Q: How can an antibody cover a surface where exposed aromatic and aliphatic side chains lie among acids and bases? That is the problem posed by this site on small ribosomal subunit protein bS16 from Lactobacillaceae.

The target is: MAVKIRLKRMGAKKRPFYRVVIADSRSPRDGRFIETVGTYNPISQPAEIKLDEEKILSWLGNGAQPSDTVRNLLSNAGILAKYNESKSGKKPAKKATTKEASAKKPTDKNTVAEIKAYLDAQGTAYTSSAKKADLLALV

The starting Fv, numbered sequentially along each chain, is: VH: EVQLVESGAEVKKPGSSVKVSCKASGGTFSNDVISWVRQAPGQGLEWMGRIFPAYSITRYAQKFQGRVTITADESTSTAYMELSSLRSEDTAVYYCARDGSGYYDNSFAYWGQGTTVTVSS VL: QSALTQPASVSGSLGQSVTISCTGTSSNVGGYWWVSWYQQHPGKAPNLMIYDTNRASGVSNRFSGSKSGNTASLTISGLQAEDEADYYCSSYDDNFTPVFGGGTKLTVL

Backbone model:
Amino acid sequence: MAVKIRLKRMGAKKRPFYRVVIADSRSPRDGRFIETVGTYNPISQPAEIKLDEEKILSWLGNGAQPSDTVRNLLSNAGILAKYNESKSGKKPAKKATTKEASAKKPTDKNTVAEIKAYLDAQGTAYTSSAKKADLLALV
Amino acid sequence: EVQLVESGAEVKKPGSSVKVSCKASGGTFSNDVISWVRQAPGQGLEWMGRIFPAYSITRYAQKFQGRVTITADESTSTAYMELSSLRSEDTAVYYCARDGSGYYDNSFAYWGQGTTVTVSS
Amino acid sequence: QSALTQPASVSGSLGQSVTISCTGTSSNVGGYWWVSWYQQHPGKAPNLMIYDTNRASGVSNRFSGSKSGNTASLTISGLQAEDEADYYCSSYDDNFTPVFGGGTKLTVL
């Protein structure tokens, strides 16, 4: 069974709020989910993110695949770095290989907060007032 | 329909361990999240932890971290809760419950009948 | 361990309505977590009555759940003798794990 870590939309159509959930990738309509491992409010300033790091690391270790947006949230929170260190310490060094399924670059479909999370994970500087197009140019 | 049947009552001495079983039927055990909830005499409900059997992924309440171990055997559709270093305040009814049907994540729709564990010298 | 606060007891007469409160904080009841309600008769396992604003299967429409701010409420209308039981609310805490209220004993007079 393949599992995903994805966002579940909970807020109003124009005021999105999300839960970060573990779900079976083959559950198309009802999005049957196994558990909630976080919350994400992209509208608040700064964006409010609460992540259950211990549980997320466990699911990653069991092969759960984060969506592009979740991957950026995990990267910005340092969870992906911690996961990759855990794998390197437990297995033969793989530093010469690329990371499995590299985090996908943000697109214009991503929010400004999501793009900033990606740039933060990459260590790329940007001004807090940068517009979406300016942020995407730095990707 | 999901049914949860627990093992029989136990009498234990302080310092020992107890392992309660919870056999599930009528569902997809590997994809069910099984929680353990206890209730001391005359007291309220207290969540202890949970397991997702397909991956043996567990979560424990902070109060029980270090004393509780939750496991599952997919071949028998059975979850287990083991509580160690028992004390008299661990005297309680221990329930297994199915949490999260895939729609709502704090709804325990199915409960075992409860297992009474008595800790006395 | 976020405590959810419930009154220790509530009473009502046959045919009346009662409301049981469950007060938490902005990080549980007042946040984005759904509140569930359980009924427990003596010697029995808890029985799910309400999850968020939905009634569980087989639950009478005399039971309804709501929340406002940091407080969730279970309302039972048309009280019957069999409604006499303990009632527990549940939500999540900041550790993303379930928490229960302390319970409310409902007495039907």

A: It must bury the nonpolar groups while leaving the charges paired or solvated. All structures and binding effects here are computed, and none is measured.

Q: What does light-chain F96D do? The phenylalanine lies against target V37, G38, K50, L51 and D52.

A: Predicted affinity is lower, with no reliable pose. An acid probably suits neither the nonpolar contacts nor target D52.

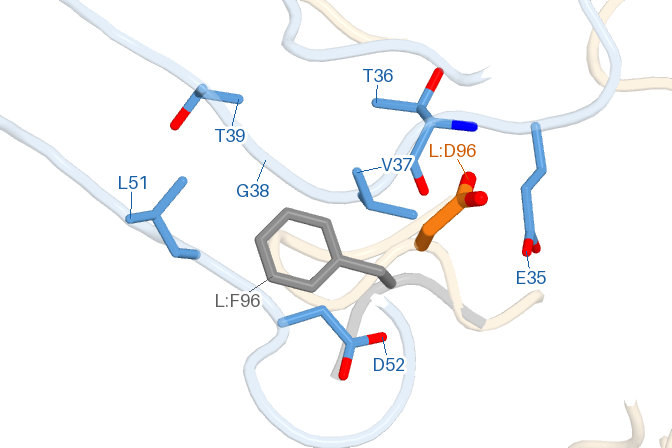
Light-chain F96D is shown near target V37, G38 and D52, with the old side chain gray, the new one orange and target residues blue. Throughout, dashed lines are the polar contacts of just the one model drawn; the text counts only contacts that most of the models share.

Q: And heavy-chain Y55L, where tyrosine touches target V3, W59 and N62?

A: Predicted affinity is about the same, so the parent stays. The binder shifts, bringing leucine against target L57, K82 and S86. New contacts may offset those lost.

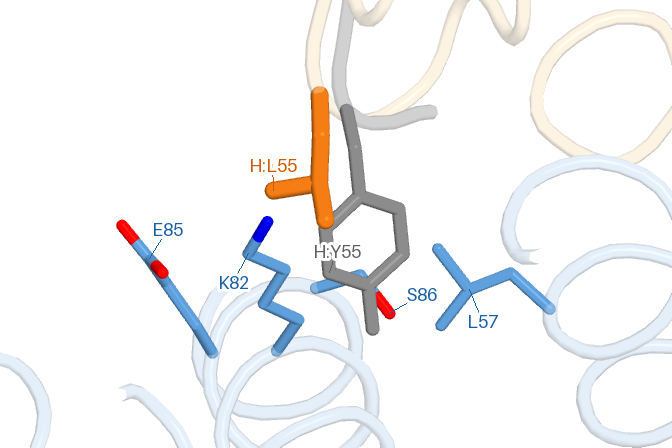
Heavy-chain Y55L is shown with target L57, K82 and S86.

Q: What about heavy-chain Y55E/light-chain N95R? The same tyrosine goes, along with an asparagine that has no stable contact.

A: This mutant has far lower predicted affinity and cannot be placed with confidence. Charge beside target V3 and W59 may be costly, but either edit could be responsible.

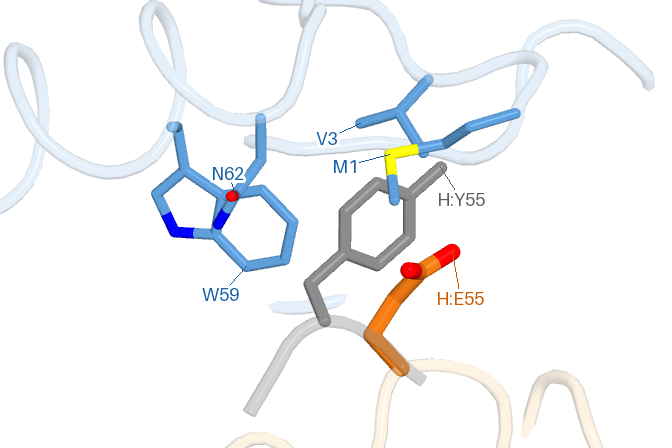
Heavy-chain Y55E is shown with target V3, W59 and N62.

Q: Heavy-chain R59 forms a salt bridge with target D52. What happens with R59Y?

A: The prediction is essentially unchanged, and the edit is left behind. In a shifted pose, tyrosine hydrogen-bonds to target E35 and leans on K55, perhaps compensating for the bridge.

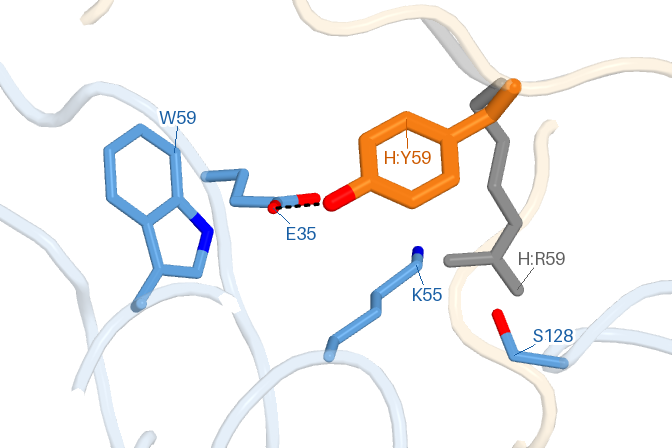
Heavy-chain R59Y is shown with target E35, K55 and W59.

Q: And heavy-chain D99R, at a CDR-H3 position without a lasting target contact?

A: Predicted affinity is far higher, and this mutant becomes the parent. Arginine hydrogen-bonds to the backbone of target F33, despite the like charge of R32 nearby. Heavy-chain R59 gains a salt bridge with target E35, heavy-chain Y103 meets target G31, and light-chain D94 gains a backbone hydrogen bond with target K50. The longer side chain probably helps seat the whole interface.

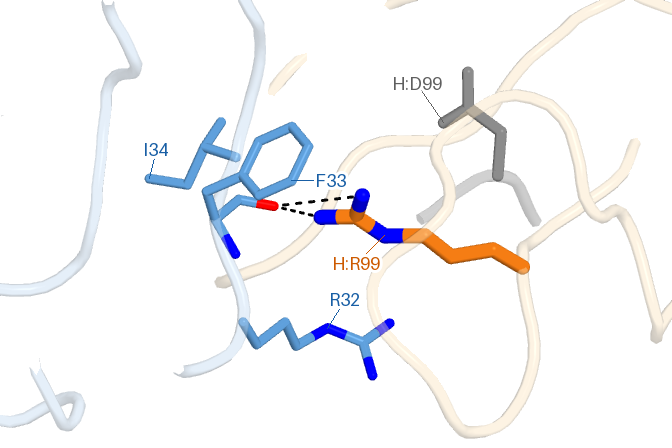
Heavy-chain D99R is shown with target R32, F33 and I34.

Q: Light-chain G31 has no regular partner on the target. What does G31L do?

A: It leaves predicted affinity about level, so the parent stays. Leucine reaches target F17, but heavy-chain contacts with target M1 and N62 disappear, possibly cancelling the gain.

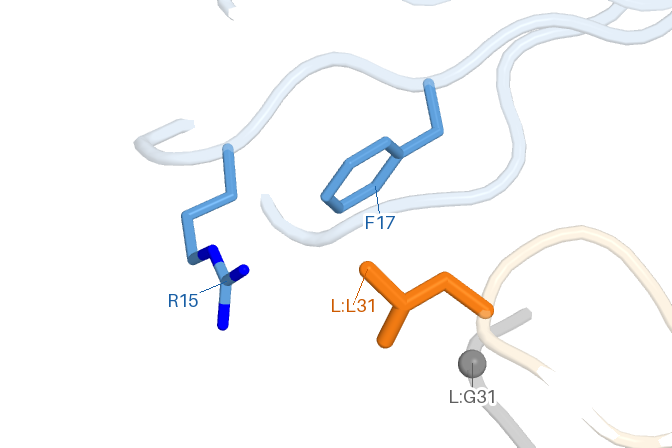
Light-chain G31L is shown with target R15 and F17.

Q: How about heavy-chain R59D/light-chain D94W? The arginine pairs with target E35 and D52, and the aspartate has that backbone bond with target K50.

A: Predicted affinity is far lower, and no dependable pose emerges. An acid facing two acids is a likely cause, though the bulky tryptophan may contribute.

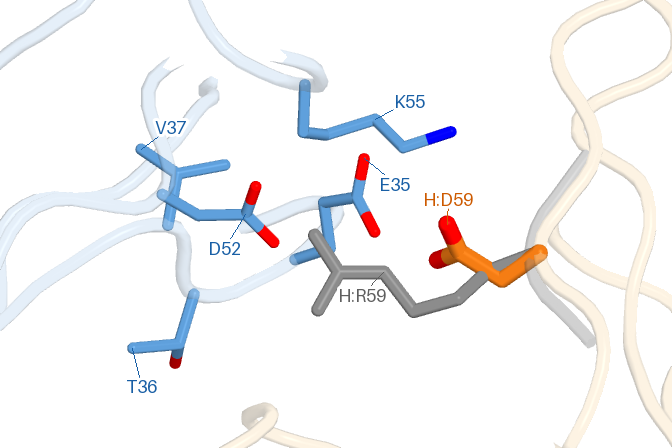
Heavy-chain R59D is shown with target E35, D52 and K55.

Q: And heavy-chain F52Y/Y55D? Both rings touch target M1 and W59; the phenylalanine also covers I34, the tyrosine V3 and N62.

A: The pair lowers predicted affinity. The pose moves, the new tyrosine hydrogen-bonds to target D24, and aspartate only grazes V3 and W59. Lost aromatic packing is a plausible reason, but the two effects cannot be separated.

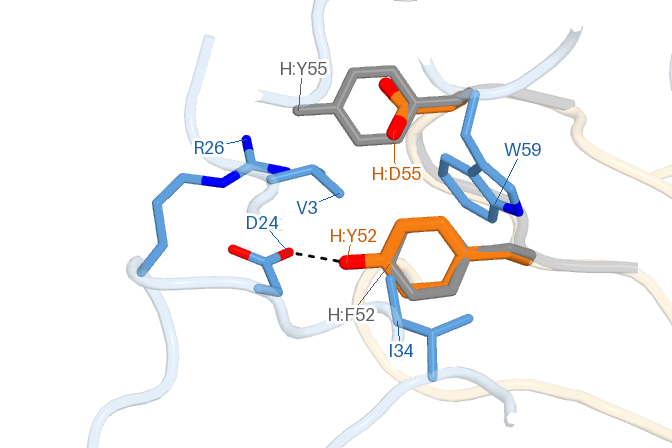
Heavy-chain F52Y/Y55D is shown with target V3, D24, I34 and W59.

Q: What of heavy-chain Y55F? Besides packing, this tyrosine hydrogen-bonds to the backbone of target M1.

A: Predicted affinity is lower. Phenylalanine keeps target V3 and W59 but loses M1 and N62, suggesting that the hydroxyl helps position the ring.

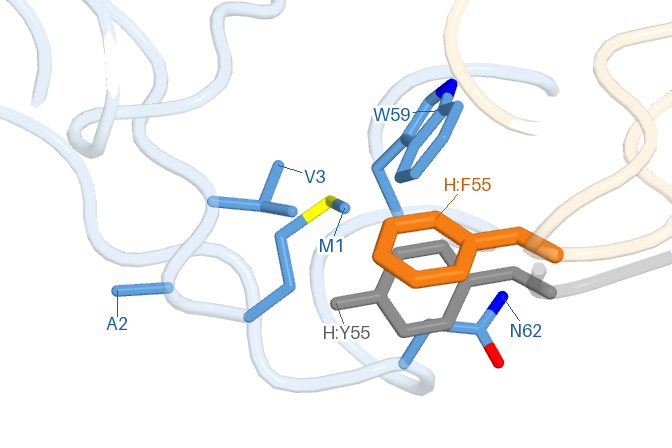
Heavy-chain Y55F is shown with target M1, V3, W59 and N62.

Q: And heavy-chain R99E, replacing the arginine bonded to the backbone of target F33?

A: The result is far lower predicted affinity, with no trustworthy pose. Although target R32 might seem to invite an acid, neither glutamate nor the original aspartate can donate that hydrogen bond, which may explain why both trail arginine.

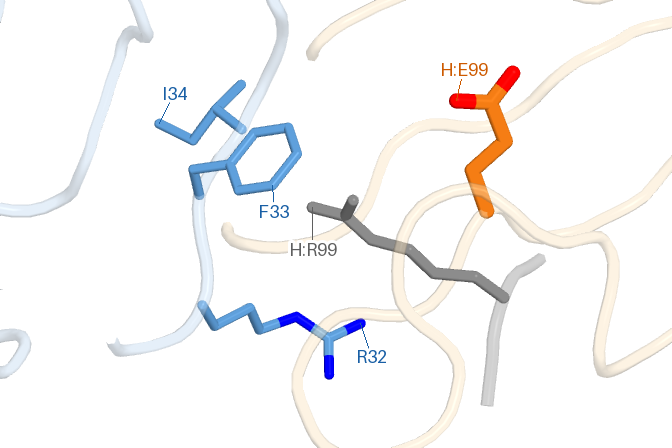
Heavy-chain R99E is shown with target R32, F33 and I34.

Q: What about heavy-chain A54G/S107D? The alanine just brushes target M1, and the serine has no persistent contact.

A: Predicted affinity is higher, and both edits join the parent. Neither new residue holds a target contact, so the cause is unclear. Heavy-chain R99 and S101 gain backbone-mediated hydrogen bonds with target I34 and R32 respectively, hinting at a change in loop shape.

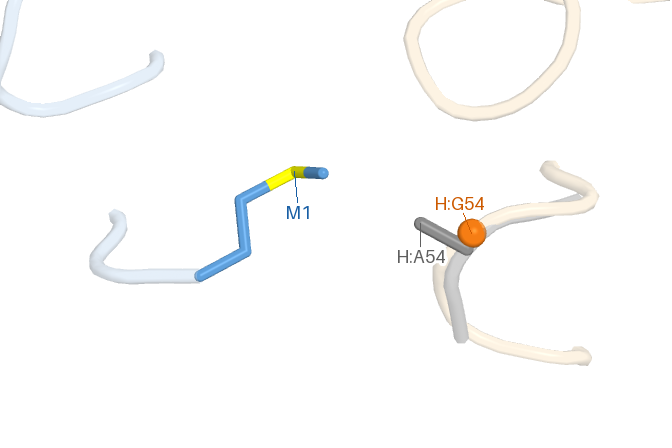
Heavy-chain A54G is shown with target M1.

Q: And heavy-chain Y103F/light-chain F96Y? The tyrosine rests on target G31 and R32, the phenylalanine on V37, G38, K50 and D52.

A: This mutant comes out lower in predicted affinity. Both rings keep most of their neighbours, and light-chain Y96 bonds to the backbone of target K50, while heavy-chain R99 loses its bond to target I34. These contacts do not single out a cause.

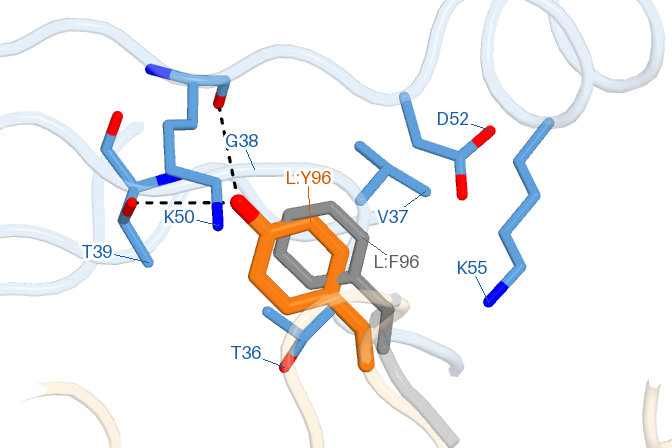
Light-chain F96Y is shown with target V37, G38, K50 and D52.

Q: Heavy-chain Y55 now covers target M1, V3, I34 and W59. What does Y55I do?

A: It lowers predicted affinity. Isoleucine retains only target W59, which heavy-chain F52 no longer touches. The branched side chain probably cannot span the patch.

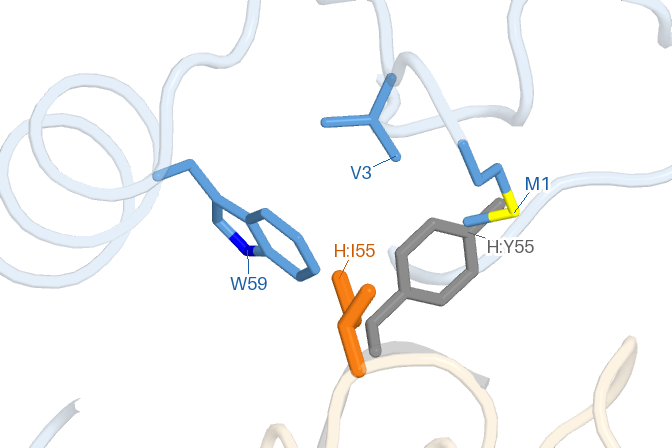
Heavy-chain Y55I is shown with target M1, V3 and W59.

Q: And heavy-chain V33A/light-chain G31L? The valine only skims target I34, and the glycine still lacks a partner.

A: Predicted affinity is higher, and both edits are kept. Leucine lies against target F17, alanine has no stable contact, and light-chain N95 gains a backbone hydrogen bond with target K55. Light-chain G31L alone is neutral on the earlier parent, so the gain may depend on the alanine or the intervening edits.

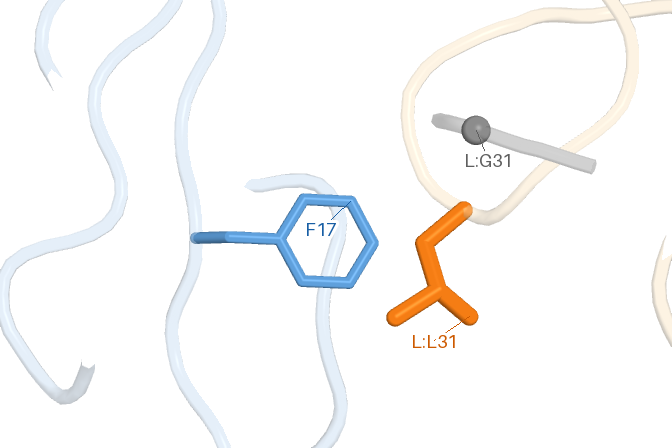
Light-chain G31L is shown with target F17.

Q: Which mutant ranks highest overall?

A: Heavy-chain V33A/A54G/D99R/S107D with light-chain G31L. Its interface is confidently modelled, and its predicted affinity is far higher than the start's.

Its sequence is: VH: EVQLVESGAEVKKPGSSVKVSCKASGGTFSNDAISWVRQAPGQGLEWMGRIFPGYSITRYAQKFQGRVTITADESTSTAYMELSSLRSEDTAVYYCARRGSGYYDNDFAYWGQGTTVTVSS VL: QSALTQPASVSGSLGQSVTISCTGTSSNVGLYWWVSWYQQHPGKAPNLMIYDTNRASGVSNRFSGSKSGNTASLTISGLQAEDEADYYCSSYDDNFTPVFGGGTKLTVL

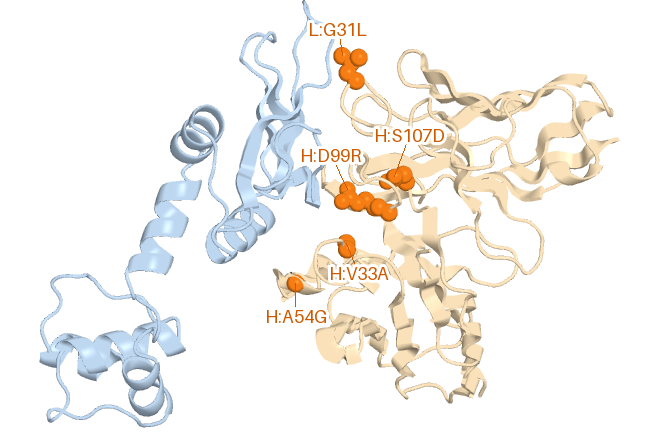
The whole complex is shown with the target pale blue, the binder pale orange and side chains that differ from the start as orange spheres.

Q: So what does this target want from a binder?

A: The predictions most clearly favor arginine at heavy-chain 99, a long hydrogen-bond donor reaching the backbone of target F33. They also favor aromatic cover: heavy-chain F52 and Y55 over target I34 and W59, and light-chain F96 over target V37 and G38.

The top design pairs heavy-chain R50 and R59 with target E35, and heavy-chain D105 with target R19, although tyrosine is tolerated at heavy-chain 59 in the starting design. Heavy-chain G54 with D107, and heavy-chain A33 with light-chain L31, are supported only as pairs.

The predictions argue against acids at heavy-chain 99 and light-chain 96 and, less certainly, at heavy-chain 55 and 59. They also favor keeping heavy-chain Y55, since even phenylalanine falls short there and leucine draws level only in a shifted pose.